# A nanobody against a dihydroneopterin aldolase family protein

The surface this nanobody covers runs from the end of a helix, through a short loop and across neighboring strands, out to the tail of the chain. It belongs to a dihydroneopterin aldolase family protein from Methanogenium.

Target sequence: MTRDDVQAAFEAGIKLGALYHQWVGTPISPDTAKSVETAIANAVALQPCVDSVSVTINTNMMEINSFGYSELAGKMLEVEIQTTVEDITCTASLKFDGEYPLMEIIDIDDRTGHPGN

Starting nanobody: QVQLQESGGGLEQAGDSLRLSCAASGLDSVNDKIGWFRQAPGKEREFVAYIIIANGRTYYTNSVKGRFTISRDNAKNTVYLQMNSLKPEDTAVYYCARRDSIGRPYDLEAYDYWGQGTQVTVSS

All structures and binding effects here are computed rather than measured. Numbering is sequential along each chain and follows no antibody scheme. Each step makes substitutions in the nanobody and compares the result with the parent sequence, the best design up to that point.

## Lys33Asn

The nanobody's Lys33, in CDR1, hydrogen-bonds to the backbone of target Asp51 and to target Ser52. Is predicted binding better after Lys33Asn, or not? It's worse. The variant has no reliable placement on the target, perhaps because asparagine lacks lysine's reach and charge.

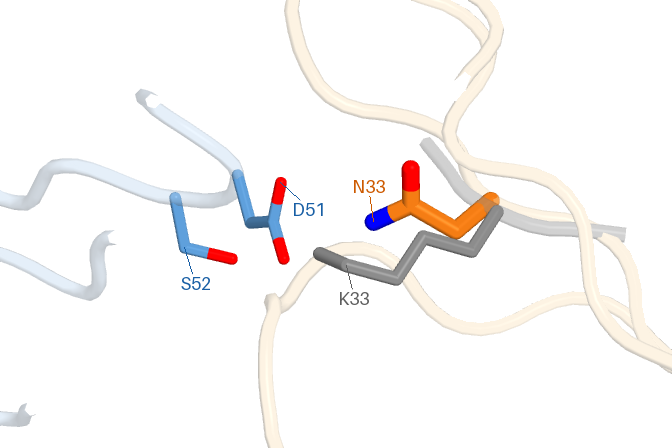
Lys33Asn laid onto the parent's pose near target Asp51 and Ser52, with the old side chain gray, the new one orange and target residues blue. These views use one predicted model apiece and draw its polar contacts as dashes; the text follows the consensus of the predictions, so the two can differ.

## Ile52Val

In CDR2, Ile52 rests against target Asp51. Is Ile52Val harmful or helpful? Neither, the prediction suggests, so the parent stays. Valine keeps that contact, while the nanobody's Asn55 gains contacts with target Ala45 and Leu46. Isoleucine's extra carbon seems dispensable.

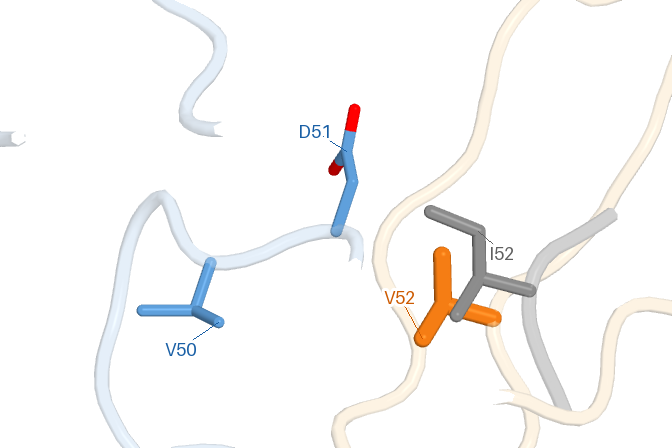
Ile52Val with target Val50 and Asp51.

## Arg57Ser

Arg57, also in CDR2, forms a salt bridge with target Asp51 and leans on target Thr84. Is the Arg57Ser variant predicted to bind more strongly? Yes, and it becomes the parent sequence.

Serine makes no lasting contact, but the nanobody shifts. Its Lys33 takes up a salt bridge with Asp51 and its Ala54 meets target Ala45, although CDR3 gives up some contacts. Removing the long arginine may allow a better overall fit.

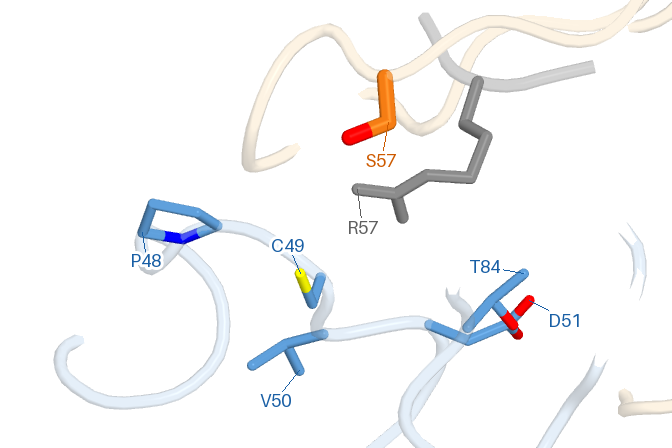
Arg57Ser with target Pro48 through Asp51 and Thr84.

## Tyr50His

Tyr50 in CDR2 only grazes target Asp51. Does Tyr50His give the target a stronger predicted partner than the parent? No, a far weaker one, with no dependable binding position. So light a contact doesn't explain the loss, though the tyrosine may support the surrounding loops.

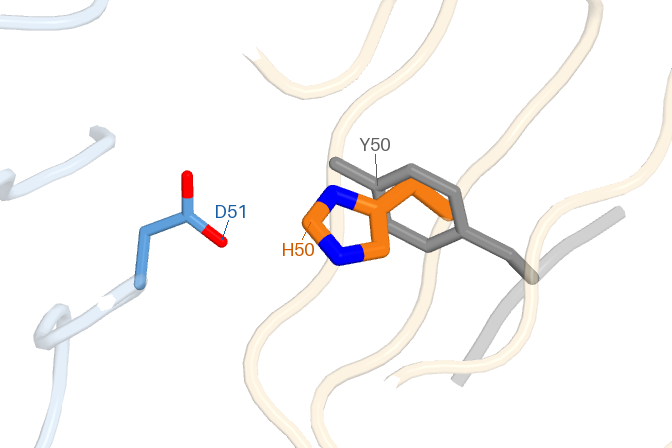
Tyr50His with target Asp51.

## Asn31Ile/Arg104Ser

Asn31 in CDR1 lies against target Ser52 and hydrogen-bonds to the backbone of target Val53. Arg104 in CDR3 touches target Arg111 and Gly113. Does predicted binding improve after Asn31Ile/Arg104Ser? No, it's far worse, and the complex has no convincing arrangement. Isoleucine's side chain cannot hydrogen-bond and serine is much shorter than arginine, so either could be responsible.

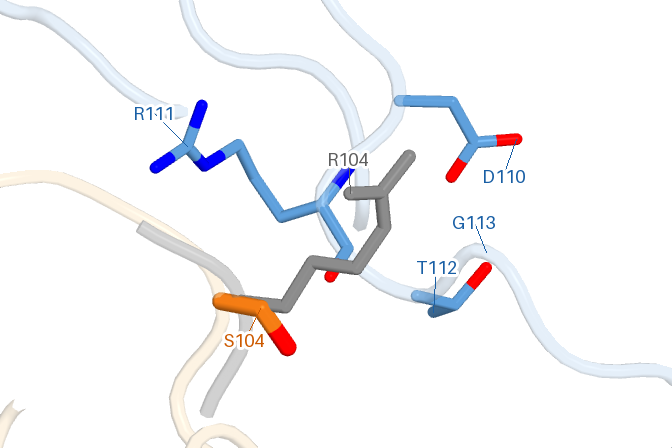
Arg104Ser laid onto the parent's pose near target Asp110 through Gly113.

## Asn31Asp

This step changes only Asn31, the partner of target Ser52 and Val53. Is Asn31Asp harmful or helpful? Very harmful, by the prediction, which finds no trustworthy placement. Aspartate keeps the shape but cannot donate a hydrogen bond as the amide does, and it brings negative charge to an already acidic surface.

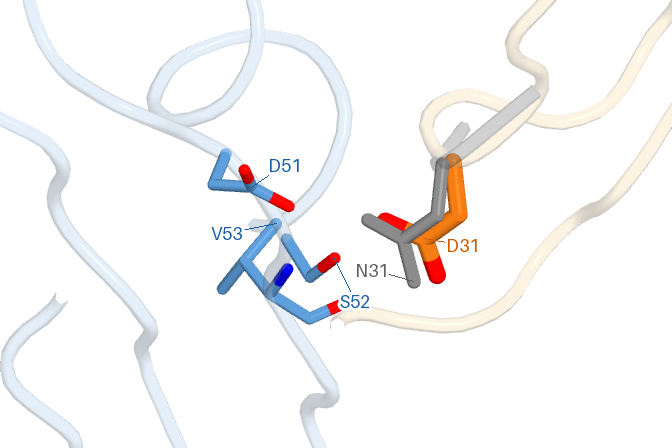
Asn31Asp laid onto the parent's pose near target Asp51, Ser52 and Val53.

## Ser57Arg/Pro105Ile

Ser57 has no regular partner, while Pro105 in CDR3 rests on target Arg111. Is the Ser57Arg/Pro105Ile variant expected to bind more strongly? No, much more weakly.

Arginine touches target Cys49, bonds to the Val50 backbone and pairs with Asp51, while isoleucine meets target Arg111 and Thr112. But the nanobody moves, losing its Lys33 salt bridge and contacts with target helix residues Ala45 and Leu46. This fits the earlier result at position 57, though losing proline's rigidity could also contribute.

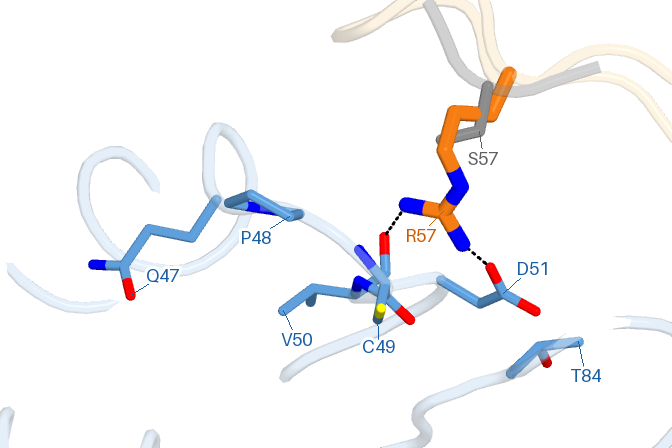
Ser57Arg with target Gln47 through Asp51 and Thr84.

## Tyr106His

Tyr106 in CDR3 contacts and hydrogen-bonds to both Thr112 and His114 in the target's tail. Does Tyr106His make a stronger partner in the model? No, an equivalent one, and the parent stays. Histidine touches only target Gly113, suggesting that those tail bonds add little.

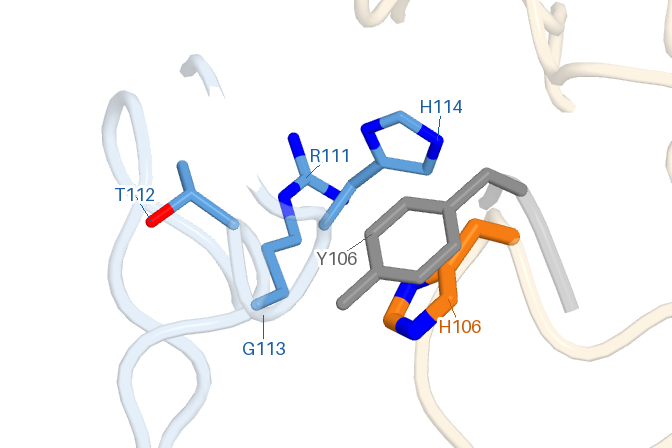
Tyr106His with target Arg111 through His114.

## Asn31Gly

Asn31Gly removes the side chain that meets target Ser52 and Val53. Is computed binding better, or not? It's far worse, with no settled position for the nanobody. Glycine adds no charge, so the lost amide is a likely common cause of the losses at this position.

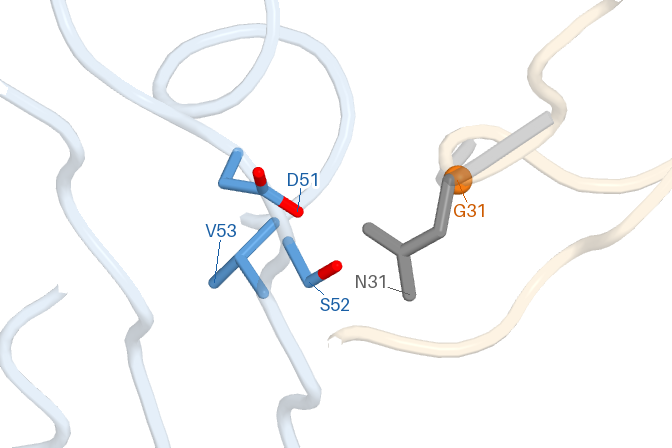
Asn31Gly laid onto the parent's pose near target Asp51, Ser52 and Val53.

## Leu108Pro

Leu108 in CDR3 has no consistent contact with the target. Is Leu108Pro harmful or helpful? Helpful, according to the prediction, and it is carried forward.

Proline has no steady partner either, but the nanobody repositions. Its Tyr59 engages target Thr84 and its framework Lys65 forms a salt bridge with target Glu86, while its Pro105 leaves target Arg111. Proline may act indirectly by restricting the shape of CDR3.

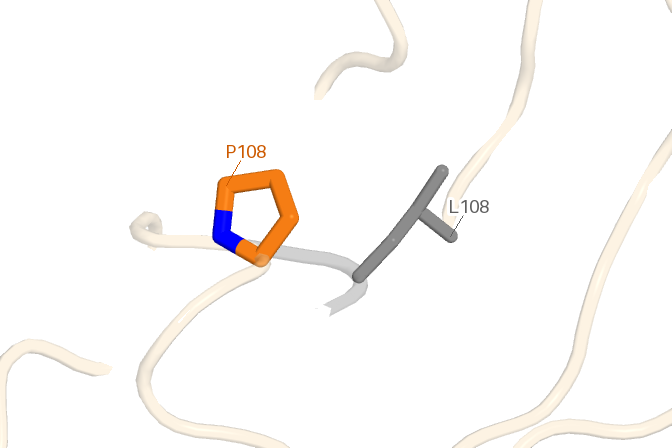
Leu108Pro, with no target residue close enough to be drawn.

## Ser57Asn/Ile102Phe

Ser57 now brushes target Cys49, and Ile102 in CDR3 sits on target Glu80, Gln82 and Thr91. Is the Ser57Asn/Ile102Phe variant predicted to bind more strongly? Yes, and both substitutions join the parent sequence.

Asparagine hydrogen-bonds to the Cys49 backbone. Phenylalanine spreads across neighboring target strands, covering Ser52 through Ser54 and Glu80 through Gln82. A broad ring plausibly suits this surface, but the gain cannot be assigned to either substitution alone.

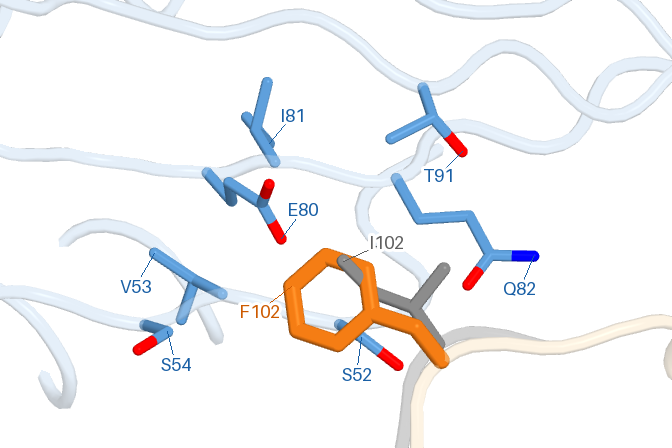
Ile102Phe with target Ser52 through Ser54, Glu80 through Gln82 and Thr91.

## Phe102His

Phe102 bridges the target strands carrying Ser52 and Gln82. Does Phe102His give the target a stronger predicted partner? No, a far weaker one. Histidine reaches only target Gln82 and Thr89, and the nanobody loses bonds to target Ser52, Glu86 and Arg111. A smaller, more polar ring seems a poor cover for this patch.

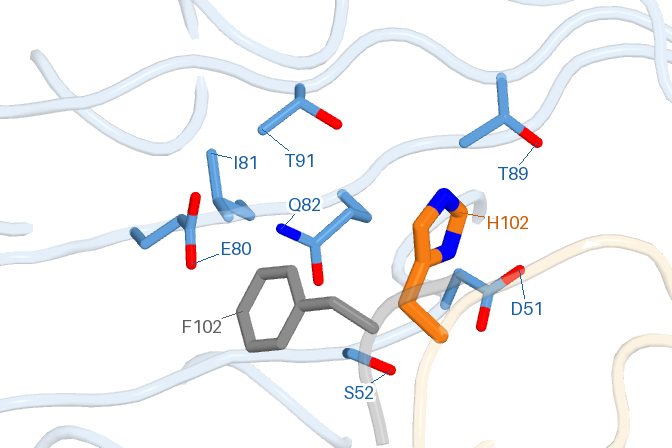
Phe102His with target Asp51, Ser52, Glu80 through Gln82, Thr89 and Thr91.

## Asn55Tyr

Asn55 in CDR2 sits where the target's helix ends, touching Leu46 and hydrogen-bonding to the backbones of Ala45, Gln47 and Val50. Is predicted binding better after Asn55Tyr? No, far worse, and no credible binding arrangement emerges. Tyrosine is probably too bulky for this turn and unable to reproduce the amide's bonds.

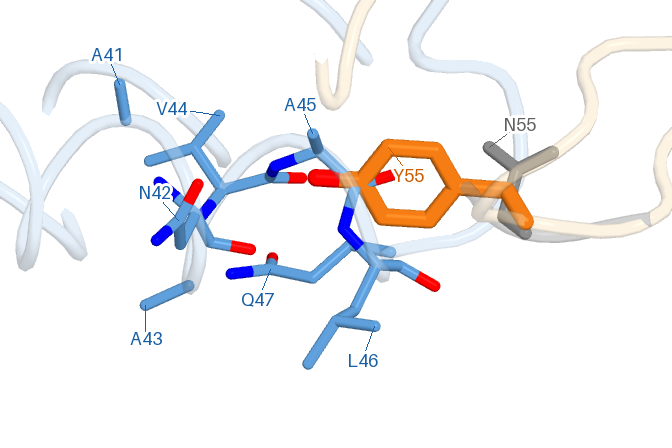
Asn55Tyr laid onto the parent's pose near target Ala41 through Gln47.

## Asn57Arg/Tyr106Thr

Asn57 bonds to the backbone of target Cys49, while Tyr106 now bonds to target Asp109 and rests on Arg111. Is Asn57Arg/Tyr106Thr harmful or helpful? The prediction says very harmful.

Arginine bonds to the backbones of Cys49 and target Thr84, but threonine only skims Arg111. The nanobody shifts and loses its salt bridges to target Asp51 and Glu86. Arginine at 57 again accompanies a poorer fit, although the missing ring at 106 may share the blame.

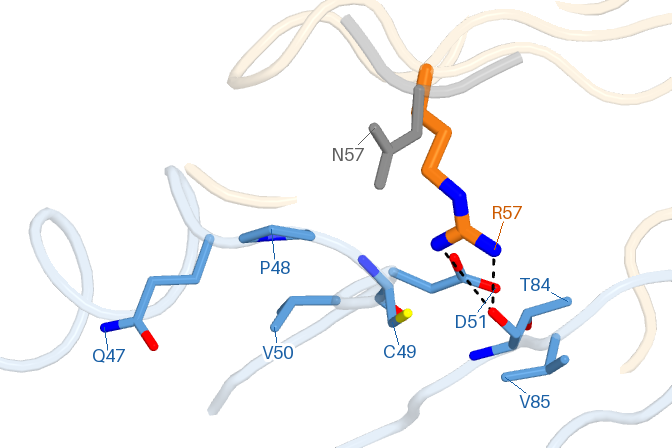
Asn57Arg with target Gln47 through Asp51, Thr84 and Val85.

## Tyr59Phe

Tyr59 in CDR2 lies against target Thr84 and hydrogen-bonds to its backbone. Is the Tyr59Phe variant expected to bind more strongly? No, more weakly. Phenylalanine only grazes target Glu86, and the nanobody's Tyr60 loses a backbone bond to target Arg111. The missing hydroxyl probably anchors the ring at Thr84.

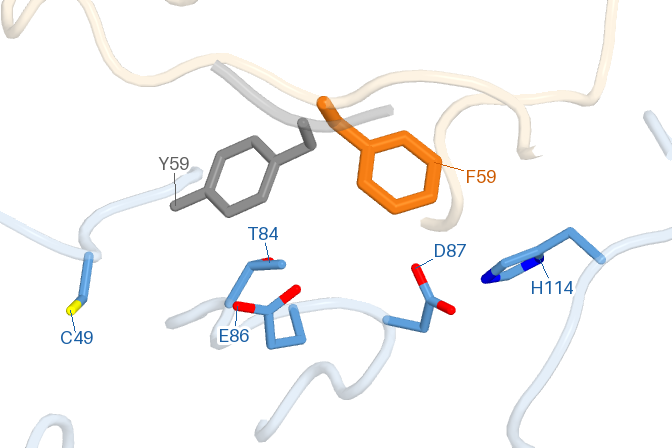
Tyr59Phe with target Cys49, Thr84, Glu86, Asp87 and His114.

## Lys33Leu

Lys33 now has a salt bridge with target Asp51 as well as hydrogen bonds to its backbone and to Ser52. Does Lys33Leu make a stronger partner in the model? No, a weaker one. Leucine holds no contact, and new bonds from the nanobody's Arg99 to target Ser52 and Gln82 don't compensate. Like asparagine, leucine lacks the long reach and charged tip that seem to suit this spot.

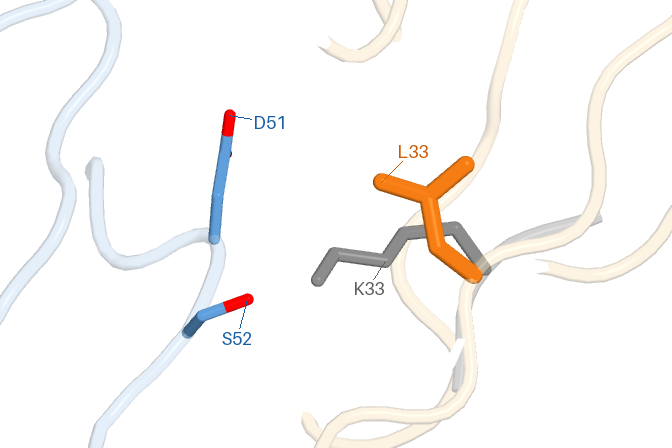
Lys33Leu with target Asp51 and Ser52.

## Ile52Val/Glu109Gly

The nanobody's Ile52 touches target Asp51, while its Glu109, in CDR3, has no stable partner. Is predicted binding better after Ile52Val/Glu109Gly, or not? Better, yes, and both are kept.

Valine still touches Asp51, and glycine makes no lasting contact. The nanobody's Tyr50 settles against Asp51, and its Arg99 and Phe102 backbone bond to target Gln82, while the Lys33 salt bridge and a Gly103 bond disappear. Ile52Val alone was neutral in an earlier parent, which hints that glycine helps through loop shape or reduced negative charge, but it is never tested alone.

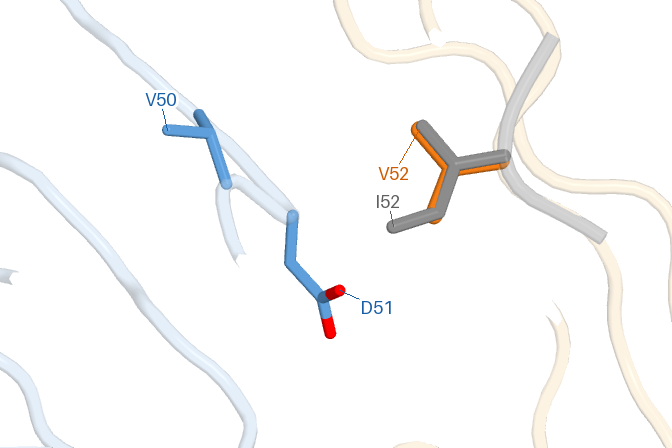
Ile52Val with target Val50 and Asp51.

## The resulting design

That variant is the best overall, carrying Ile52Val/Arg57Asn/Ile102Phe/Leu108Pro/Glu109Gly relative to the start. It is predicted to bind far better than the starting nanobody, and its interface is modelled with confidence.

Final nanobody: QVQLQESGGGLEQAGDSLRLSCAASGLDSVNDKIGWFRQAPGKEREFVAYIVIANGNTYYTNSVKGRFTISRDNAKNTVYLQMNSLKPEDTAVYYCARRDSFGRPYDPGAYDYWGQGTQVTVSS

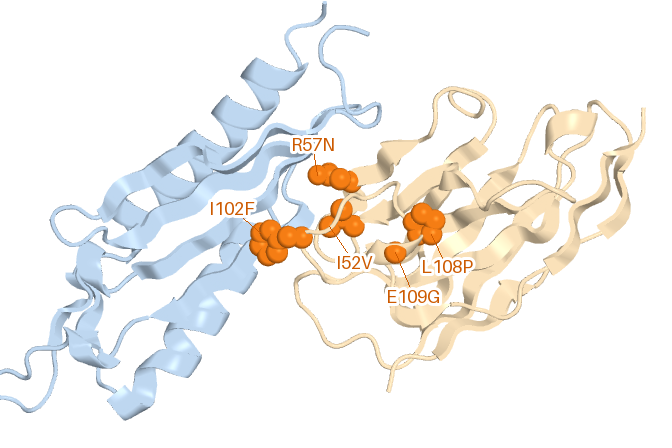
The final complex, with the target pale blue, the nanobody pale orange and side chains that differ from the start as orange spheres.

## What this target wants from a binder

The predictions favor precise hydrogen bonding to the target's backbone. On the nanobody, that means small amides at Asn31 and Asn55, facing target Val53 and the helix end, and the Tyr59 hydroxyl facing target Thr84. They also favor Lys33 and Tyr50 beside target Asp51 and Ser52. Lys33's hydrogen bonds persist in the final design, where the nanobody's Arg99 supplies the salt bridge to Asp51.

Across the target strands carrying Ser52 and Gln82, they favor a broad hydrophobic ring at nanobody position 102. Position 57 does best with a short polar residue, and proline at 108 helps without a steady contact. Position 52 accepts valine or isoleucine, and 106 tolerated histidine in an earlier parent.

The predictions argue against arginine at 57 despite its extra contacts, and against replacing Asn31, shortening Lys33, adding bulk at 55, dropping the hydroxyl at 59, or putting histidine at 50 or 102.